Student: How does an antibody grip a helical surface crowded with charged side chains, when water competes for each of them? The target is a DUF5133 domain-containing protein from Streptomyces.

Target sequence: MLMANPATLRNLVKRYESLRSAHARLGTSESSRRLEDVSYTLCVTTGTRTVPDALAAAAARLGAVPSAGPLGTSAGPAEVQLTA

Starting Fv: VH: QVQLVQSGAEVKKPGSSVKVSCKASGGDFSFYPISWVRQAPGQGLEYLGWIRALFGLTKYNEKFKGRVTITADKSTSTAYMELSSLRSEDTAVYYCARGKRTIGYYELLAYWGQGTMVTVSS VL: DVVMTQSPLSLPVTLGQPASISCRSSQSLLSSSGYTYLYWFQQRPGQSPRRLIYKVSNRDSGVPDRFSGSGSGTDFTLKISRVEAEDVGVYYCMQSSRGPPTFGQGTKLEIK

The two are predicted to dock like this:
Amino acid sequence: MLMANPATLRNLVKRYESLRSAHARLGTSESSRRLEDVSYTLCVTTGTRTVPDALAAAAARLGAVPSAGPLGTSAGPAEVQLTA
Amino acid sequence: QVQLVQSGAEVKKPGSSVKVSCKASGGDFSFYPISWVRQAPGQGLEYLGWIRALFGLTKYNEKFKGRVTITADKSTSTAYMELSSLRSEDTAVYYCARGKRTIGYYELLAYWGQGTMVTVSS
Amino acid sequence: DVVMTQSPLSLPVTLGQPASISCRSSQSLLSSSGYTYLYWFQQRPGQSPRRLIYKVSNRDSGVPDRFSGSGSGTDFTLKISRVEAEDVGVYYCMQSSRGPPTFGQGTKLEIK
């Protein structure tokens, strides 16, 4: 399975944090939608089913970058679904 | 199927607090917002706030000036709404409601609890 | 806060006839992504509210097709093509595009 490169993953985590903060401030359906969309992408990109797991997986992969380098070319999302 | 079951009716004195529970079943409790809405007798609907437990977020309608606190317990799939410094105008039915994602869309207030009557009287 | 104004507030209708409820917002409900978060709810006597329509015109599951929603910007309409006895109740519009969600005052639909 191909994995997202570290730069892409870092940007995705940063976008998640930004959108979570925006939703905390705005509390609208639009800010909620944006947060949900980035959360889905984060789960798919990390091959996880929930945001806490996605963030843990991202931290582990980004923490390993200095010694092993990126794990290769970015790949399409793994099969991950947010529960309804 | 999603069900929201609320705690029973309460009679309270002015100046006290009330805490209403909302137990969810049949779905991902923590991902979607659990919202609180109230309805005074013979009146319309008023939004109080929401919690998204998975994201660690809450948001309140400022009208309530910090009197509302919304919390959740993920292990029991239960949300709580506490209203403090009760006044007679807080007499209302309090509803919890959960959102739903339908065909790529996020949607509020799809599933409703049965309501909890809170009566504030001297 | 966005003020939602419904008209009429009371709507007597003969069975089998159409009904139309208007909802006007004090600000445009169009978000930057092109979505309009305008909802319609039905509250039958003695019951919890039930969502009928989400995002202006999308019927919820189990809602009869005689209910339809339309509108844009600040002006929205709920229509019932042929009113049935079970349609008695109060209808509310709600927005969640701006600030805290806010509801209209309600429209009480009555038979005859």

Tutor: It has to replace that water with polar partners while covering the nonpolar patches in between. All the structures and binding effects discussed here come from a prediction model, not from laboratory measurement. Numbering runs sequentially along each chain, and each variant is built on and compared with the baseline, the best design so far.

Student: What does light Y37K+S96L do? Light Y37 lies against target S29 and E30 and hydrogen-bonds to E30 and R33, while light S96 hydrogen-bonds to S29.

Tutor: The pair is predicted to be deleterious. The antibody cannot be placed reliably, so new contacts are unknown, though losing two hydroxyls beside a polar patch is a plausible cause.

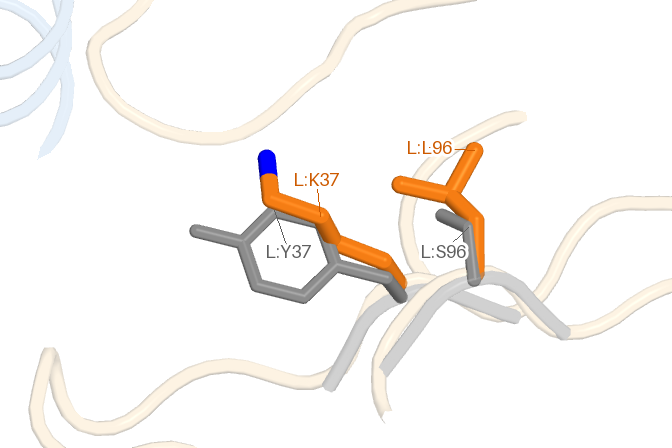
Light Y37K+S96L is shown with old side chains gray and new ones orange; target residues, otherwise blue, are too distant to appear. In every panel, a dashed line is a polar contact in that particular model; the discussion ignores those that don't recur across predictions.

Student: And heavy Y106S? That CDR-H3 tyrosine rests against target S32 and E36.

Tutor: The modelled interaction gets much stronger, and this becomes the baseline. Heavy S106 hydrogen-bonds to target E36 through both backbone and side chain. Probably the small residue lets the carboxylate reach donors that the ring obstructed. Heavy D28 and F31 also gain contact with Q81 in the target's C-terminal tail.

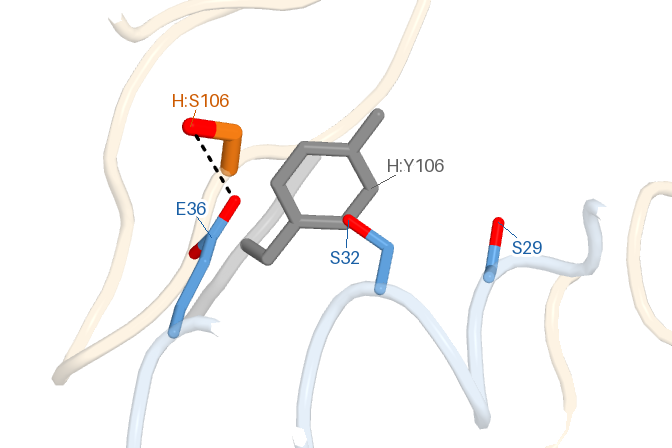
Heavy Y106S is shown with target S29, S32 and E36.

Student: What about heavy F31K+L54E? Heavy F31 touches target E36, V80 and Q81; heavy L54 lies along target A78 to V80, with a backbone hydrogen bond to A78.

Tutor: It is predicted to be very harmful, and no dependable arrangement emerges. Two hydrophobic side chains become charged, which may make them costly to bury, but this variant cannot apportion the blame.

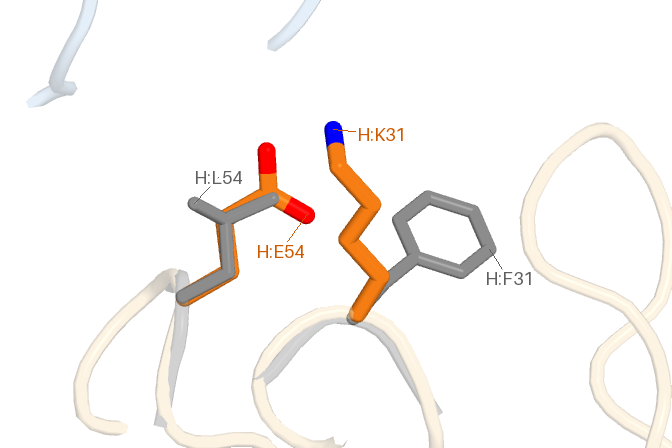
Heavy F31K+L54E appears with no target residue near enough to draw.

Student: How does heavy L57D + light Y37W fare? The leucine sits against target R20, H23 and A24, and the tyrosine contacts target S29 and bonds to E30.

Tutor: It is far inferior by the score, with an uncertain binding geometry. Aspartate offers less nonpolar surface, and tryptophan is bulkier and lacks the hydroxyl; either could matter.

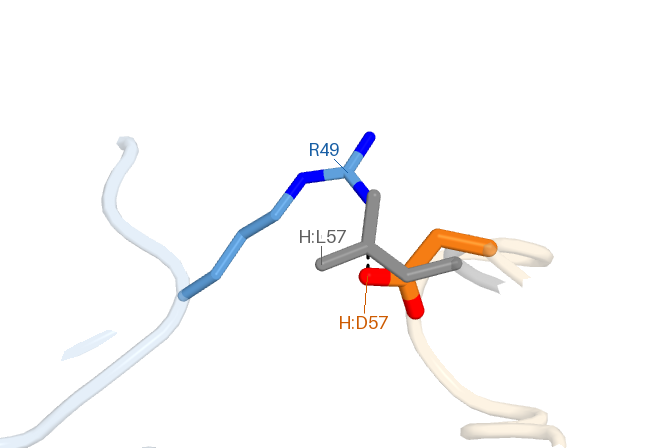
Heavy L57D is drawn with target R49.

Student: Consider heavy D28E + light S32M. The aspartate hydrogen-bonds to target Q81, the serine to target R34.

Tutor: Together they are predicted to be severely damaging. New contacts cannot be trusted. Methionine cannot reproduce a hydroxyl's bonding, and glutamate's extra length might misplace its charge.

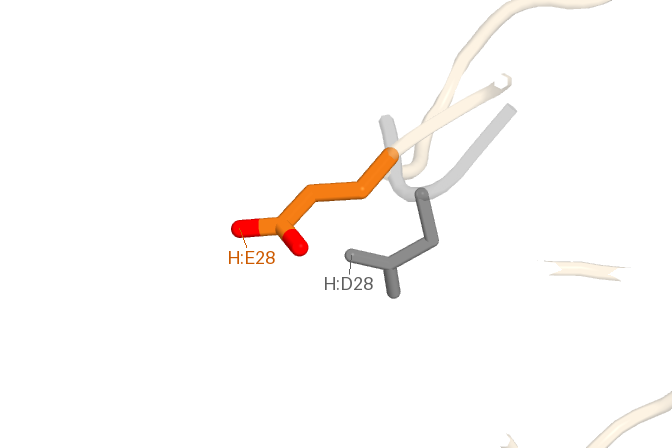
Heavy D28E is pictured without any target residue in range.

Student: What happens with light Y37L+R98F? Light Y37 bonds to target E30, whereas light R98 only grazes target T28.

Tutor: The modelled interaction gets much weaker, and the complex is poorly defined. Lysine, tryptophan and leucine at light 37 all accompany losses, suggesting that the phenol matters, although each comes with a second substitution.

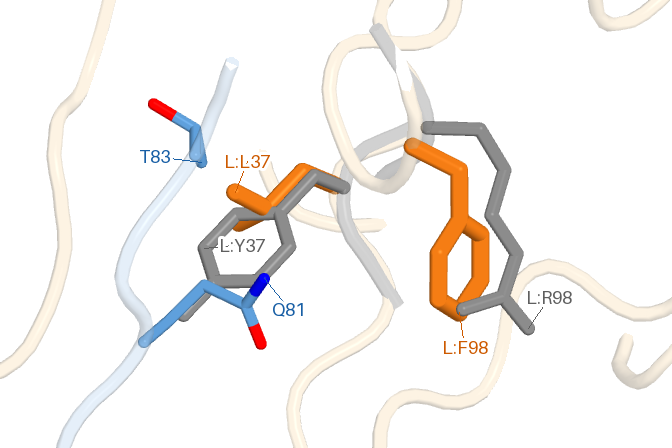
Light Y37L+R98F is shown with target Q81 and T83.

Student: And light S31L alone? This serine touches target E30 and hydrogen-bonds to it.

Tutor: That is predicted to be strongly deleterious. There is no reliable structure to inspect, but the loss belongs to one substitution. Target E30 likely needs a small hydrogen-bond donor here, and leucine is bulky and has no side-chain donor.

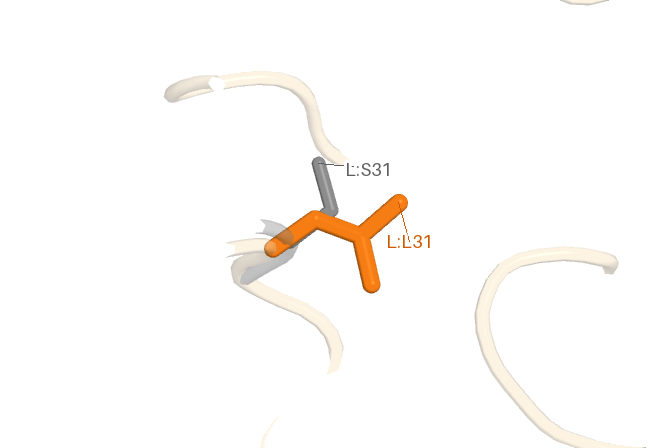
Light S31L appears with no target residue close by.

Student: What of heavy L54F+R101I? Both contact the target's tail, heavy L54 at A78 to V80 and heavy R101 at T83 and A84.

Tutor: By the score, this is greatly inferior. The antibody's placement is unresolved, so contacts do not explain the result.

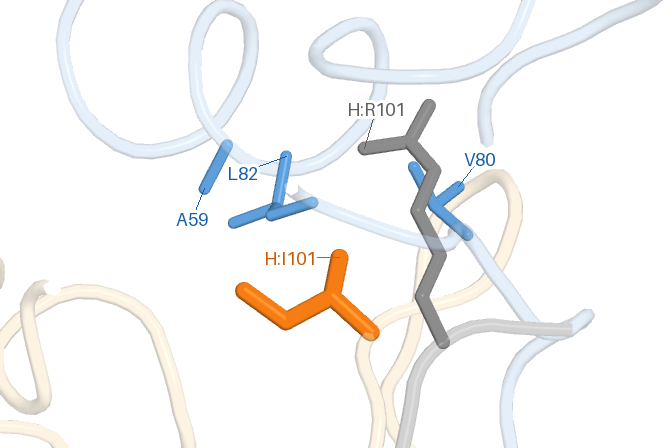
Heavy R101I is drawn with target A59, V80 and L82.

Student: How about heavy F31V+L57I? The phenylalanine meets target E36 and the tail, and the leucine covers target R20, H23 and A24.

Tutor: The combination is predicted to be highly harmful and leaves the docking in doubt. Both replacements are hydrophobic but branch near the backbone, so shape may count as much as greasiness.

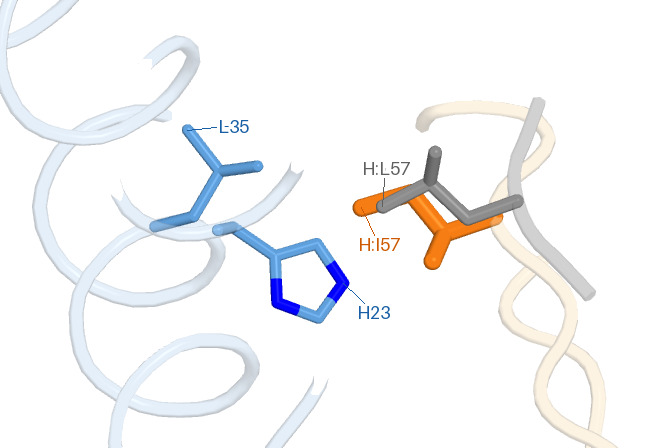
Heavy L57I is shown with target H23 and L35.

Student: What does heavy F55Q+R101H do? Heavy F55 nestles against target Y16 and L35, its backbone bonding to R20, while heavy R101 touches the tail.

Tutor: The modelled interaction weakens sharply, with no trustworthy geometry. Glutamine would probably cover that hydrophobic patch poorly, though the histidine may contribute.

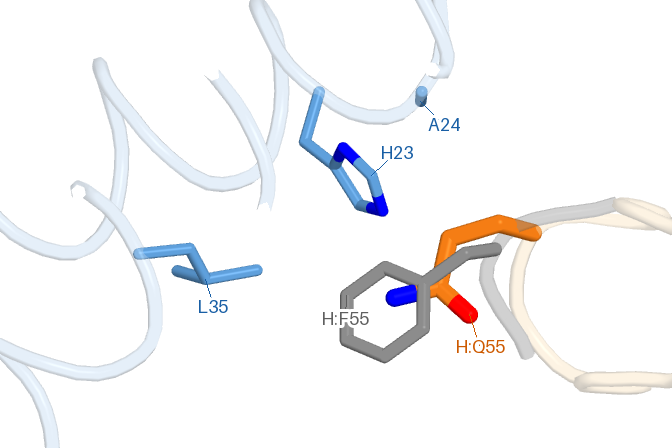
Heavy F55Q is pictured with target H23, A24 and L35.

Student: And heavy F31K+L54M? Again, heavy F31 starts on target E36, V80 and Q81, and heavy L54 on target A78 to V80.

Tutor: This is predicted to be beneficial, and both substitutions join the baseline. Heavy M54 settles against target V51, heavy K31 just brushes target R49 and T50, and heavy F55 adds contacts with target E36 and V51. Heavy D28 no longer rests on the tail. The only difference from heavy F31K+L54E is at 54, so methionine is favored over glutamate, perhaps because a flexible nonpolar chain suits the valine. Whether lysine helps remains unknown.

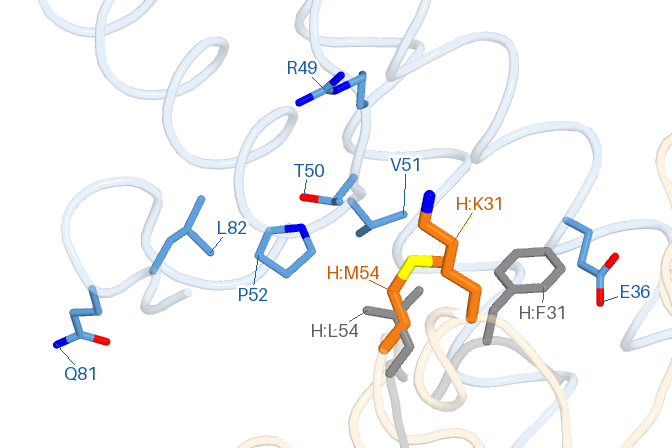
Heavy F31K+L54M is shown with target residues including E36, R49, T50, V51 and P52.

Student: What follows from heavy K31Y+I103G? The lysine skims target R49 and T50, and the isoleucine has no persistent target contact.

Tutor: The pair is predicted to be advantageous and is carried forward. Heavy Y31 leans on target E36, heavy M54 reaches target P52, and heavy Y105 touches and hydrogen-bonds to target D37. Heavy F55 gives up its added contacts. A ring may restore useful packing at heavy 31, and glycine may let CDR-H3 adjust, but neither can be credited separately.

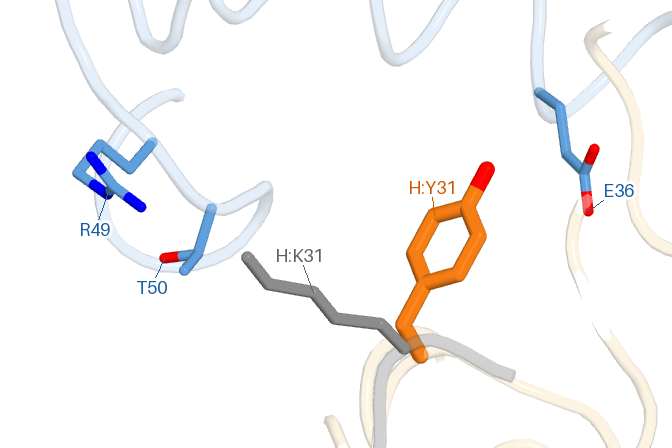
Heavy K31Y is drawn with target E36, R49 and T50.

Student: Consider heavy R52S+L57D. The arginine hydrogen-bonds to target S32 and forms a salt bridge with E36; the leucine still covers target R20, H23 and A24.

Tutor: This is predicted to be very damaging. The antibody shifts, and heavy S52 holds no lasting contact. Salt bridges form from heavy D57 to target R20 and from heavy R101 to target E36. However, heavy Y31 leaves target E36, and heavy F55 loses target Y16 and its backbone bond to R20. Apparently the new charge pairs cannot repay the disrupted fit.

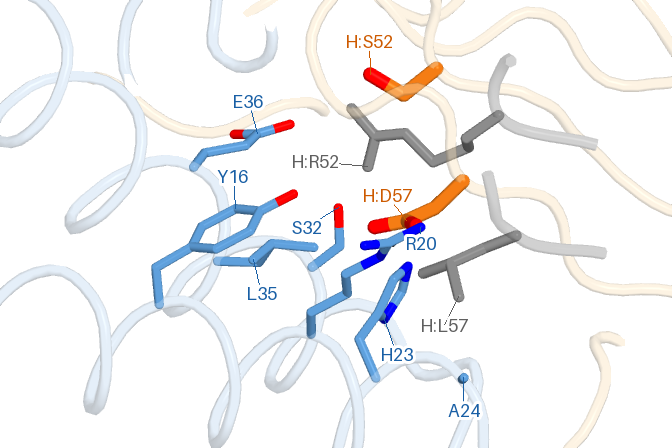
Heavy R52S+L57D appears with target residues including Y16, R20, H23, S32 and E36.

Student: What about heavy G56A+S106N? The glycine's backbone bonds to target R20, and the serine bonds to target E36.

Tutor: It is inferior by the score. Those bonds persist and heavy N106 adds packing against target E36, but heavy M54 loses target P52. Extra bulk at either position may nudge the loops out of place.

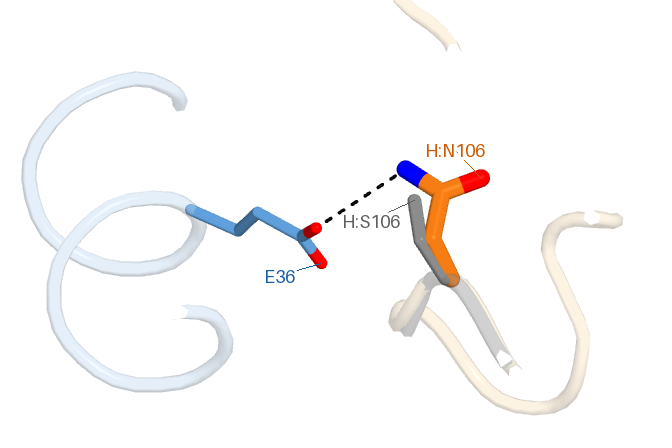
Heavy S106N is shown with target E36.

Student: And light S96Q? The serine hydrogen-bonds to target S29, including backbone to backbone.

Tutor: The modelled interaction gets weaker. Glutamine keeps that bonding and also presses against target S29, so the contacts offer no clear explanation.

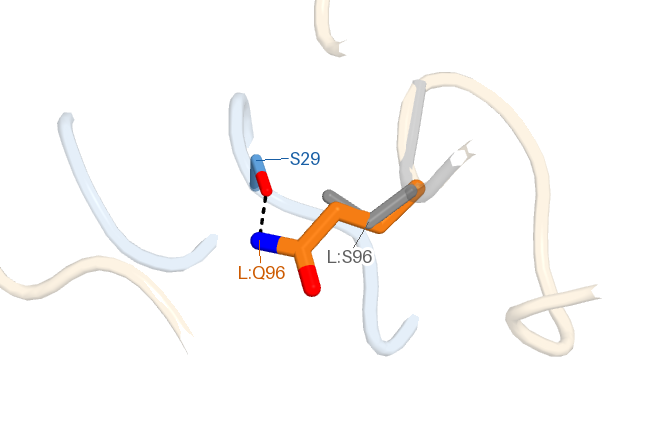
Light S96Q is drawn with target S29.

Student: Which design is best overall?

Tutor: The one carrying heavy F31Y+L54M+I103G+Y106S, with the light chain unchanged. Its predicted binding is far better than the start's, and its interface is modelled with confidence.

Final Fv: VH: QVQLVQSGAEVKKPGSSVKVSCKASGGDFSYYPISWVRQAPGQGLEYLGWIRAMFGLTKYNEKFKGRVTITADKSTSTAYMELSSLRSEDTAVYYCARGKRTGGYSELLAYWGQGTMVTVSS VL: DVVMTQSPLSLPVTLGQPASISCRSSQSLLSSSGYTYLYWFQQRPGQSPRRLIYKVSNRDSGVPDRFSGSGSGTDFTLKISRVEAEDVGVYYCMQSSRGPPTFGQGTKLEIK

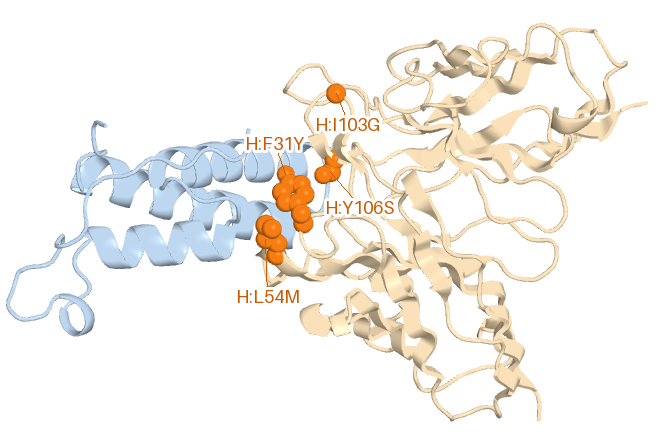
The whole final complex shows the target in pale blue, the binder in pale orange and side chains that differ from the start as orange spheres.

Student: So what does this target want from a binder?

Tutor: The predictions favor well-fitted polar partners for its acidic residues. Target E36 takes a small serine at heavy 106, arginine at heavy 52 and a ring at heavy 31. Target E30 takes hydroxyls from light S31, S33 and Y37, and target D37 one from heavy Y105. Nearby, target S29 pairs with light S96. The evidence is cleanest for the serines at heavy 106, light 31 and light 96, where single substitutions isolate the effect.

They also favor nonpolar cover from CDR-H2: flexible heavy M54 on target T50 to P52, aromatic heavy F55 on target Y16 and L35, and heavy L57 along target R20, H23 and A24. These preferences rest on paired substitutions and are less certain. On the same predictions, avoid acidic residues at heavy 54 and 57, larger replacements for the interface serines, and trading an established fit for a new salt bridge.